The target was the DUF5953 family protein from unclassified Corallococcus, and the binder was a 63-residue minibinder.

Target sequence: MARPVMISGRGSSGRLSPGGQARLDVHAEIPLDAPAIAAAAAVLEAVAEGAHSHWGHASPYGYGSEVAQQFRRSPHGPERSPRGLPMLNLPEKLPTPAIPWFLGWLNYWSAATAQAIGFPDPARDTELLTQARRTASGGWIVQLTDVPLAYDNPAHLDTLRRAYERFPQIGGRAAP
Starting binder sequence: DKYYSYKGKDRSVTMSDVDDNTKRIVVIDKPKGEDKKYEFVFEFKFKDGEGTLKLLSKKELDN

In silico complex, binder last:
């Protein structure tokens, strides 16, 4: 008998897996074609909706180590990551569980998360909305790049930087 | 909410247990702009609220 994909006892440290708040990371090893990418997005949506997650992401292997370099660990640290991305506040500094810690390649944003970060704004998000889909619960699946996001791809890095600029609430850099 | 499955007109997702930390996920999907349906079989592993997804197979479902 099939059961929901949930990990019992998720109440690890607040930085990695905050107790009682559903955060979902999906690391994908998939071929680089449109049908497989759509299937990965479907899996992210299904797991996030079933877990009643505030937000989640699916990103290539190694993505997490790049994100780790963005976390602000000192008030006197650098203003930008080695990749030139904005520094993000540590998860315990964030104002609500609805605020994503960071942006992924494929993103699930619940209705509460979308509201908290101001998505969508029809005037600002025309391009992003072409790569977004509404979910049954009123949330969103949002894809940042056509293929899995690679930090060493200059166009992907530019897209990611612009998305962080569009959503300053992500990482706690601005109020919801 | 003990079981996750989703079934729409063009997409279904079915999960089943492989072991305590691993799920088999079968996606049947007809992508927008495509005439064909596809069956994807994924292995999904959970650890500490993080999932790792590996594509095990991809198959066109057509006439």
């Amino acid at each position: 008998m099939a059961r929901p994909v949930m990990i019992s006892g998720r109440g690890s440290s607040g930085r990695l897996s905050p107790g009682g708040q559903a955060r979902l990371d999906v690391h994908a090893e998939i071929p680089l074609d449109a049908p497989a990418i759509a299937a990965a997005a479907a899996v992210l949506e299904a797991v996030a909706e079933g877990a009643h997650s505030h937000w989640g992401h699916a990103s290539p292997y190694g993505y997490g180590s790049e994100v780790a370099q963005q976390f602000r660990r000192s008030p006197h640290g650098p203003e930008r990551s080695p990749r030139g991305l904005p520094m993000l506040n540590l998860p315990e500094k964030l104002p609500t569980p609805a605020i994503p810690w960071f942006l992924g390649w494929l993103n699930y944003w619940s209705a509460a998360t979308a509201q908290a970060i101001g998505f969508p704004d029809p005037a600002r998000d025309t391009e992003l909305l072409t790569q977004a889909r509404r979910t049954a619960s009123g949330g969103w699946i949002v894809q940042l790049t056509d293929v899995p996001l690679a930090y060493d791809n200059p166009a992907h890095l530019d897209t990611l930087r612009r998305a962080y600029e569009r959503f300053p609430q992500i990482g706690g850099r601005a109020a919801p | 909410d003990k079981y996750y499955s989703y079934k729409g007109k063009d997409r279904s997702v079915t999960m089943s247990d492989v072991d305590d930390n691993t799920k088999r996920i079968v996606v049947i999907d007809k992508p927008k702009g495509e005439d064909k349906k596809y069956e994807f079989v994924f292995e999904f592993k959970f650890k500490d609220g993080e999932g790792t997804l590996k594509l095990l197979s991809k198959k066109e479902l057509d006439n």

All structures and all binding outcomes described here were computed from models, not measured, so each effect on binding is a prediction.

The first step, with the starting design as the template, combined the substitutions N21D, F44L and K58R. Their predicted consequence was far stronger binding, and the triple variant became the new template. The starting design had given no reliable placement on the target, so its contacts could not be compared one by one. In the new model, L44, on the binder's fourth strand, lay against target V26, a nonpolar pairing. R58, on the fifth strand, formed a salt bridge with target D33, and D21, in a loop, only grazed target P18. An arginine opposite an aspartate is a favorable charge pairing and may have helped, but the three substitutions were not separated, so none can be credited alone.

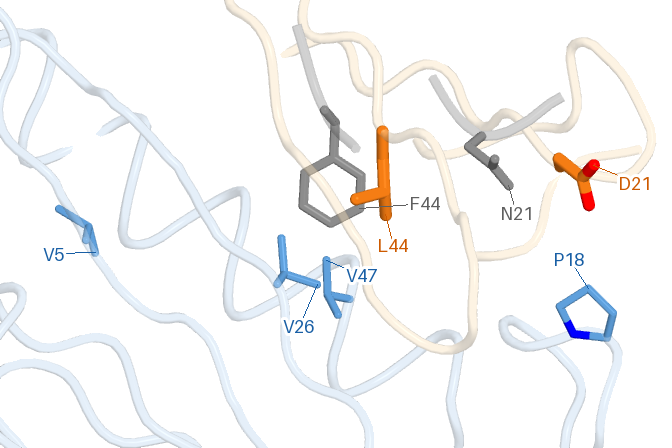
Close-up of F44L and N21D, with the old side chains in gray, the new ones in orange and target residues including P18 and V26 in blue. Throughout, dashed lines are the polar contacts of just the one model drawn; the description keeps to bonds found in a majority of the models.

The second step introduced R11E, L53Q and R58M together. Our expectation from the models was that this combination weakens binding by a large margin, and the template was kept. In the template, R11 on the second strand made a salt bridge with target E45 and also lay along target R133, despite the like charge. L53 on the fifth strand covered target A28 and V43, while its backbone hydrogen-bonded to the backbone of H27. R58 held its salt bridge with D33. The variant had no trustworthy placement, so its new contacts are unknown. A likely contributor was charge: E11 would put an acid near E45, and M58 could not pair with D33.

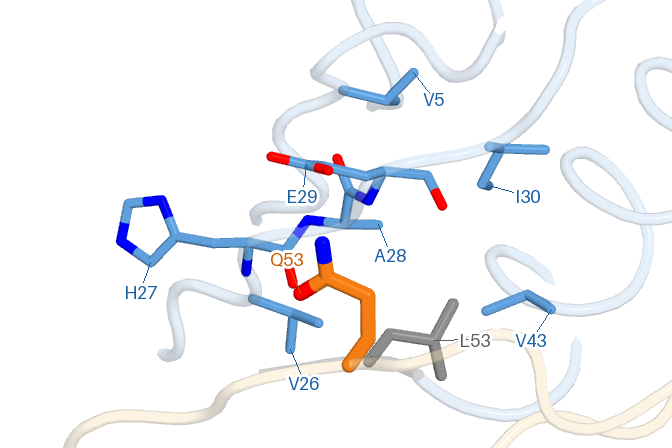
Close-up of L53Q, with the variant laid onto the earlier design's pose and target residues including H27, A28 and V43 drawn.

Next came Y6F, R11V and M15V. The modelled affinity of this variant, set against the template, came out far behind, and the template stood. Y6, on the first strand, had rested against target A136. M15, on the second strand, had reached target L16, A46 and V47, and R11 had paired with E45. The variant again lacked a dependable pose. Valine carries no charge, so the loss of the R11 salt bridge is one plausible reason, though the shorter side chain at position 15 and the hydroxyl removed from position 6 were changed at the same time.

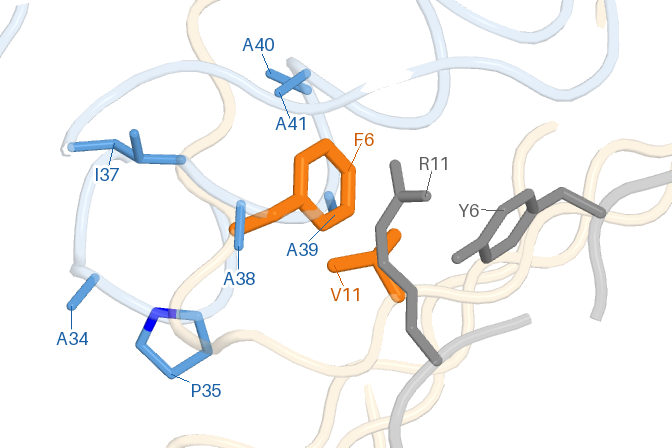
Close-up of Y6F and R11V, with the variant laid onto the earlier design's pose and target residues including P35, A38 and A39 drawn.

The fourth step joined Y3S and Y4L to R11V. The predicted consequence was much weaker binding, and the template was unchanged. Both tyrosines sat on the first strand. Y3 had hydrogen-bonded to the backbone of target R15 and covered R15 and L16. Y4 had done more: it hydrogen-bonded to the side chain of E45 and to the backbone of A136, and it lay against E45, A46, E49 and A136. No confident arrangement was recovered for the variant. Leucine has no hydroxyl and serine is small, so lost hydrogen bonds and lost surface may both have counted, alongside the missing charge at position 11.

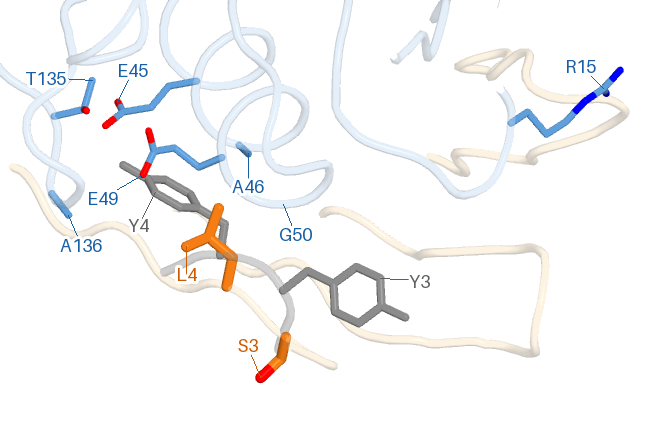
Close-up of Y4L and Y3S, with target residues including R15, E45, A46 and A136 drawn.

In the fifth step the substitutions were Y3E, Y38F and F42K. We would expect, from the models, that they weaken binding strongly; the template was retained. Y3 had made the contacts with R15 and L16 just described. Y38, on the fourth strand, had touched target P35, and F42, on the same strand, had filled space beside target A39 and V43. The variant's placement was not reliable. Lysine is charged where phenylalanine had met two nonpolar residues, which offers a reasonable but unisolated explanation.

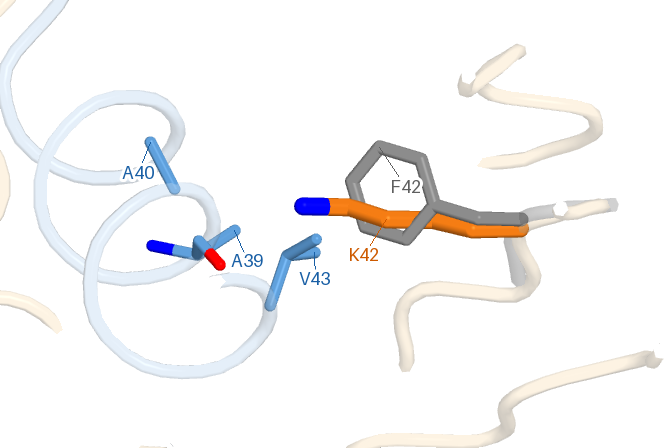
Close-up of F42K, with the variant laid onto the earlier design's pose and target residues A39, A40 and V43 drawn.

The sixth step tested a single substitution, V13A, on the second strand. The computed affinity of the V13A variant fell far behind that of the template, which was carried forward. V13 had lain against target A42; A13 made only slight contact with A42 and A46. R11 gained contact with A42, but Y4 lost its hydrogen bond to the backbone of A136 and its packing there, and the hydrogen bond from binder E50 to target H27 disappeared. Alanine's smaller nonpolar surface probably left this spot underfilled, although so large a drop is more than that one contact readily explains.

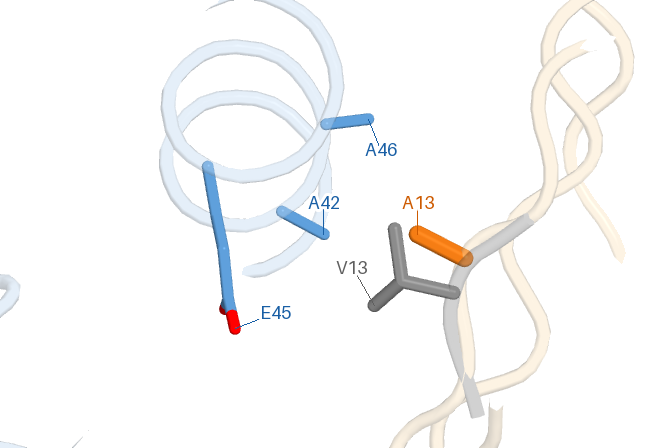
Close-up of V13A, with target residues A42, E45 and A46 drawn.

The seventh step replaced an acid on the third strand: D29V. Its predicted consequence was stronger binding, a plain gain, and the variant became the new template. D29 had scarcely met target A38, whereas V29 made firm contact with it. R11 also gained a hydrogen bond to the backbone of target R134. A nonpolar side chain suits an alanine better than a charged one does, which is the likeliest reason for the improvement.

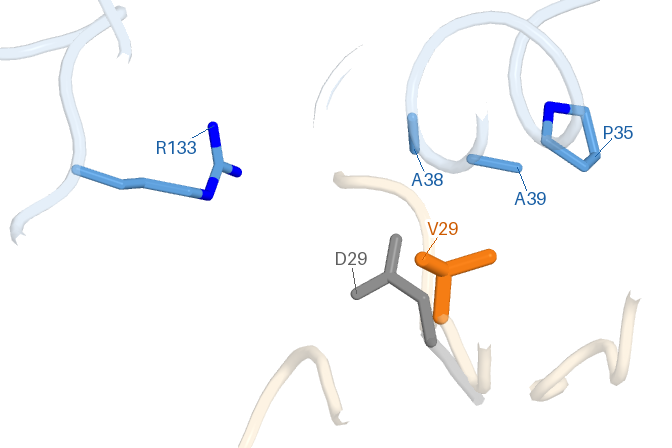
Close-up of D29V, with target residues P35, A38, A39 and R133 drawn.

From this updated template, the eighth step made Y6Q, K32F and F40S. Our reading of the models was that the trio weakens binding by a wide margin, so the template remained. Y6 had touched target T135 and A136; Q6 kept only A136. F40, on the fourth strand, had covered P35, A36 and A39, and S40 held no lasting contact. K32, in a loop, had come close to T130 without much contact, and F32 found no stable partner. Hydrogen bonds from Y4 to the backbone of A136 and from R11 to that of R134 were also lost. The small, polar serine may have left nonpolar target surface uncovered, but its share was not isolated.

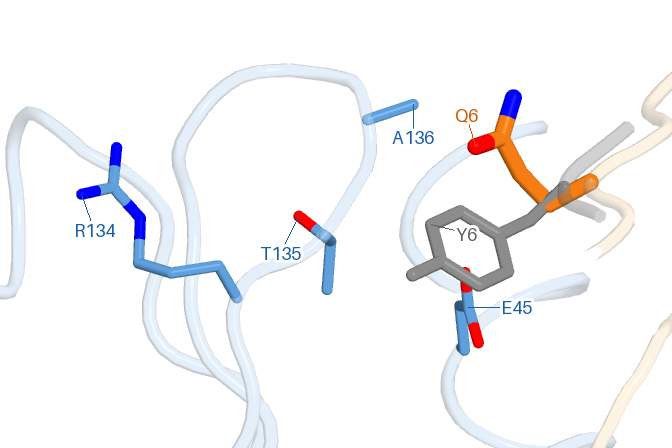
Close-up of Y6Q, with target residues E45, R134, T135 and A136 drawn.

The ninth step changed one loop residue, E34S. The predicted affinity of the E34S variant, set against the template, came out about even, and the substitution was not carried forward. E34 had only brushed target P35, and S34 had no steady contact. With so little interaction to lose, a neutral result is unsurprising.

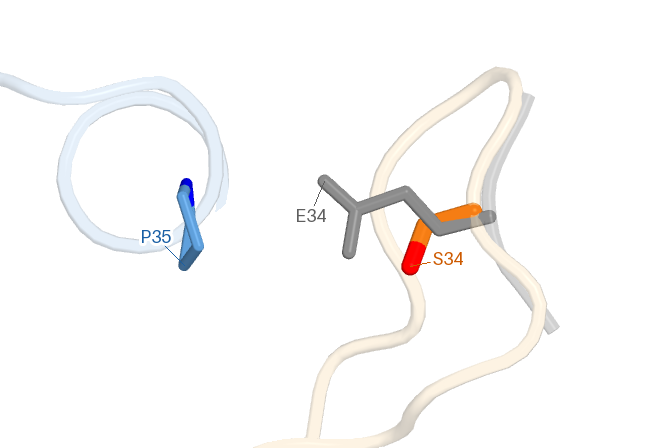
Close-up of E34S, with target residue P35 drawn.

D20N, F42M and L55A made up the tenth step. The predicted consequence was far weaker binding, and the template was kept. D20, in a loop, had come lightly near target R15; F42 had rested on A39 and V43; L55, on the fifth strand, had touched P31 only lightly. The variant gave no confident pose. Replacing the aromatic ring at position 42 affected the fullest of these three contacts, but methionine is also nonpolar, so polarity cannot be the explanation there and the cause stays open.

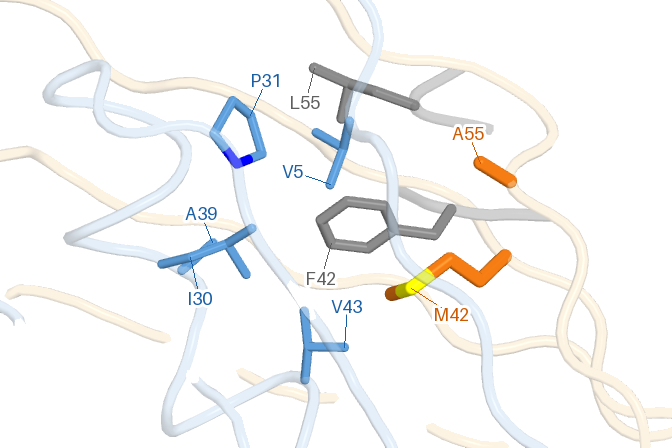
Close-up of F42M and L55A, with target residues including P31, A39 and V43 drawn.

The eleventh step returned to the third strand with V29Y. We would expect it to weaken binding, according to the prediction, and the template did not change. Y29 kept contact with A38 and added P35, but binder P31 lost its own contact with P35. The larger ring may simply have displaced P31, so extra contact at one position did not amount to a better interface.

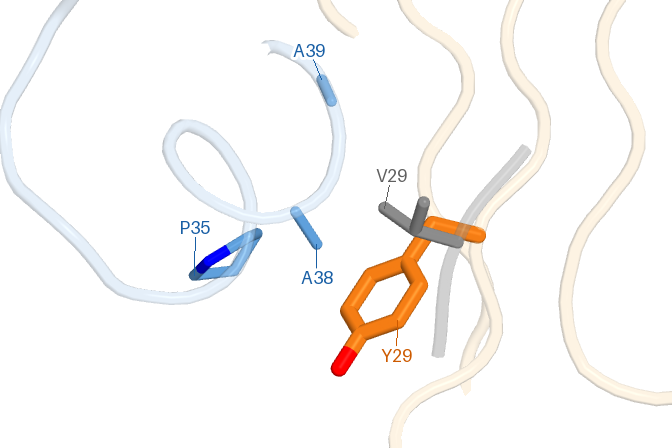
Close-up of V29Y, with target residues P35, A38 and A39 drawn.

At the twelfth step the substitution was S16T, on the second strand. The modelled affinity of the S16T variant was about level with the template's, which was retained. Neither serine nor threonine held steady contact with the target, and this distance from the interface probably accounts for the small effect.

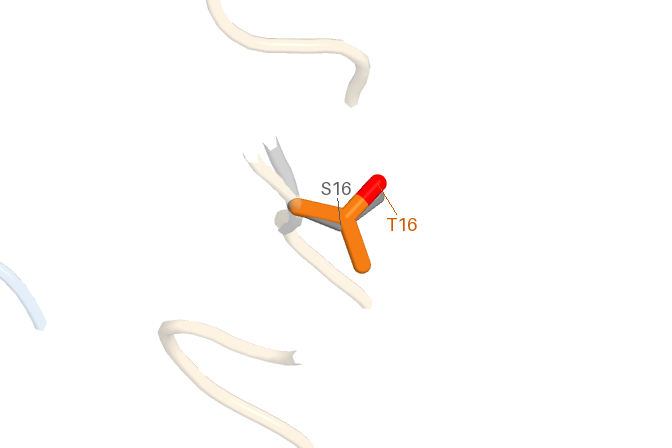
Close-up of S16T, where no target residue is close enough to be drawn.

The thirteenth step altered the binder's first residue, D1S. Its predicted consequence was essentially preserved binding, and the template stayed in place. This loop position met no target residue steadily in either form, so removing its charge apparently mattered little.

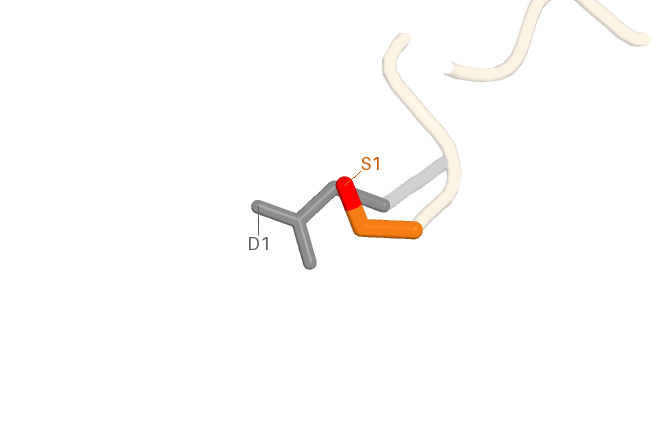
Close-up of D1S, where no target residue is close enough to be drawn.

The fourteenth step combined V29F, G51L and R58K. Our expectation from the models was that the set weakens binding severely, and the template was kept. F29 touched P35, A38 and A39. K58 preserved the salt bridge with D33, as its like charge would allow. At position 51, on the fifth strand, glycine's backbone hydrogen bonds with the backbones of D25 and H27 gave way to leucine's packing on L24 and V26. Binder V27, P31 and F46 lost contacts with A39, P35 and L24, respectively. The bulk added at positions 29 and 51 may have disturbed these neighbors, but the two effects cannot be divided.

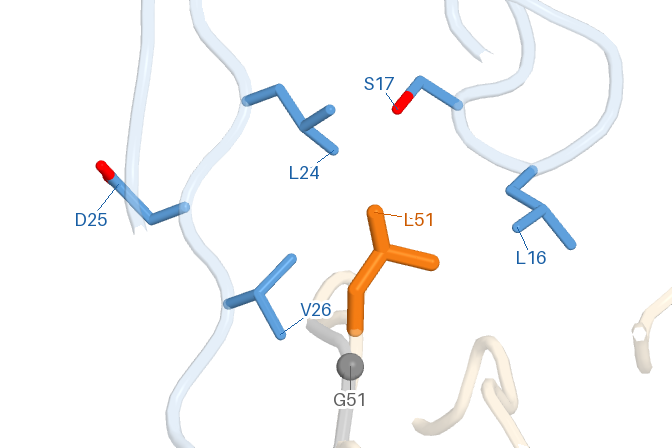
Close-up of G51L, with target residues including L24, D25 and V26 drawn.

Step fifteen was M15R alone. The computed affinity of the M15R variant came out far behind the template's, and the template was unchanged. M15 had covered L16, A46 and V47; R15 scarcely met S13, and the whole pose shifted. Y4 lost its hydrogen bond to E45 and its contacts with E45 and A46, while I25, V29 and P31 picked up new alanine contacts. A charged side chain was probably a poor match for the nonpolar surface that methionine had occupied.

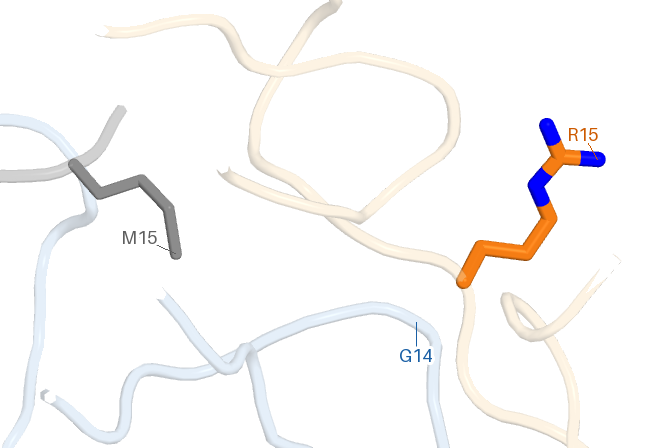
Close-up of M15R, with the old binder laid onto the new pose and target residue G14 drawn.

The sixteenth step brought together Y3N, I25Y and V27F. The predicted consequence was far weaker binding, and the template was retained. N3 lost Y3's contact with L16. On the third strand, Y25 exchanged V43 for A46, and F27 kept A42, gained V43 and A46, and lost A39. Y4 lost its hydrogen bond to E45 and its packing on E45 and E49. The larger rings may have crowded this strand, although the loss at position 3 was not separated from them.

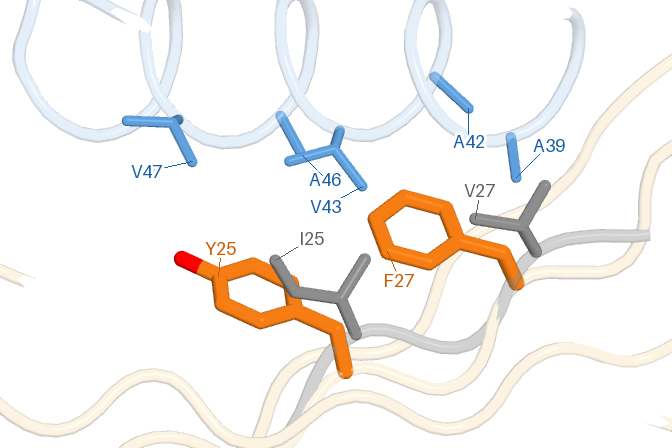
Close-up of V27F and I25Y, with target residues including A39, A42, V43 and A46 drawn.

The seventeenth step isolated R11V. We would expect it to weaken binding, by the models' account, and the template remained. V11 still touched R133, but the salt bridge with E45 and the hydrogen bond to the backbone of R134 were gone; a new contact between Y6 and E45 did not compensate. Valine can supply neither charge nor a side-chain hydrogen bond, which fits the loss.

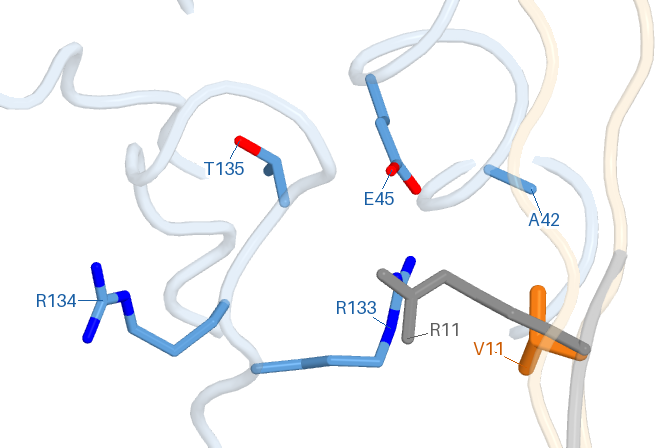
Close-up of R11V, with target residues including E45, R133 and R134 drawn.

The eighteenth step was P31A, in a loop. The modelled affinity of the P31A variant, set against the template, came out about even, and the substitution was not adopted. A31 kept contact with P35 and added A34. V29 also reached A39, K32 formed a salt bridge with D146, and F46 touched P18. These apparent gains brought no clear predicted benefit, and the contacts do not explain why.

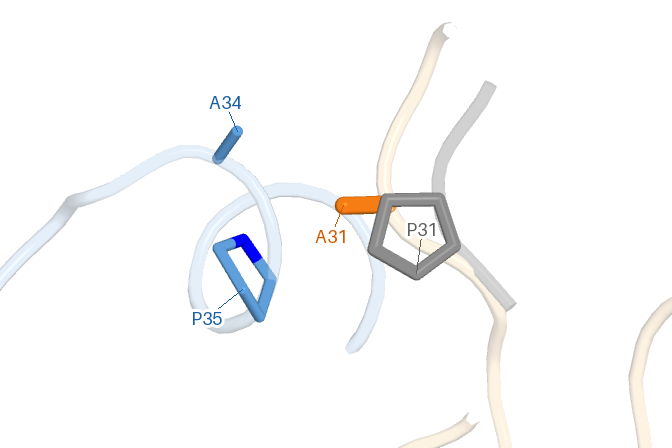
Close-up of P31A, with target residues A34 and P35 drawn.

The best design overall was the template from the seventh step, carrying N21D, D29V, F44L and K58R relative to the start. Its predicted binding was far stronger than that of the starting design, and its modelled interface was confident.

Final binder sequence: DKYYSYKGKDRSVTMSDVDDDTKRIVVIVKPKGEDKKYEFVFELKFKDGEGTLKLLSRKELDN

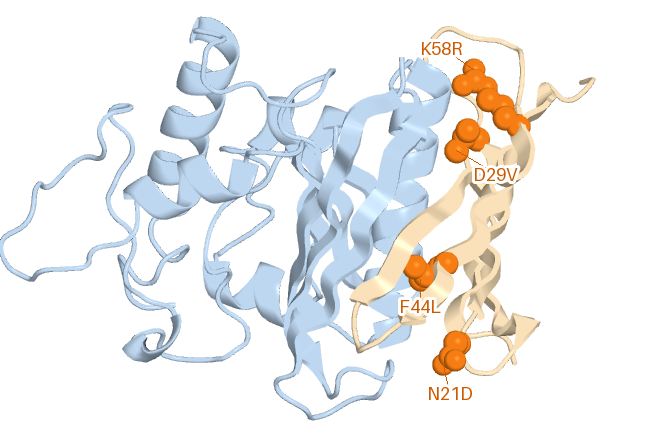
The whole final complex, with the target in pale blue, the binder in pale orange and the side chains that differ from the start shown as orange spheres.

Taken together, the predictions favor a binder that covers the target's nonpolar helical surface, especially A38, A39, A42, V43 and A46, with well-fitted nonpolar side chains. The clearest evidence is at positions 13, 15 and 29. Valine was favored over alanine at 13, methionine over arginine at 15, and valine over both aspartate and tyrosine at 29. Phenylalanine at 29 also appeared in a losing combination, so larger is not reliably better. I25, V27, F40 and F42 belong to the same surface, but their replacements were tested only in groups, and their individual weight remains uncertain.

Around this surface, the predictions favor a positive charge at position 11, where arginine can pair with E45. A positive charge at 58, facing D33, also looks sensible, though it was never tested alone. Tyrosines at 3 and 4 appear worth keeping for their contacts near R15, L16, E45 and A136, with the same reservation. Glycine at 51 allows backbone pairing with the target strand at D25 and H27, and leucine there fared badly only in company. Positions 1, 16 and 34 tolerated the single changes tried, as did 31 with alanine. The main things to avoid are charge placed against the alanine-rich surface, side chains too small to fill it, and added bulk that displaces neighboring contacts.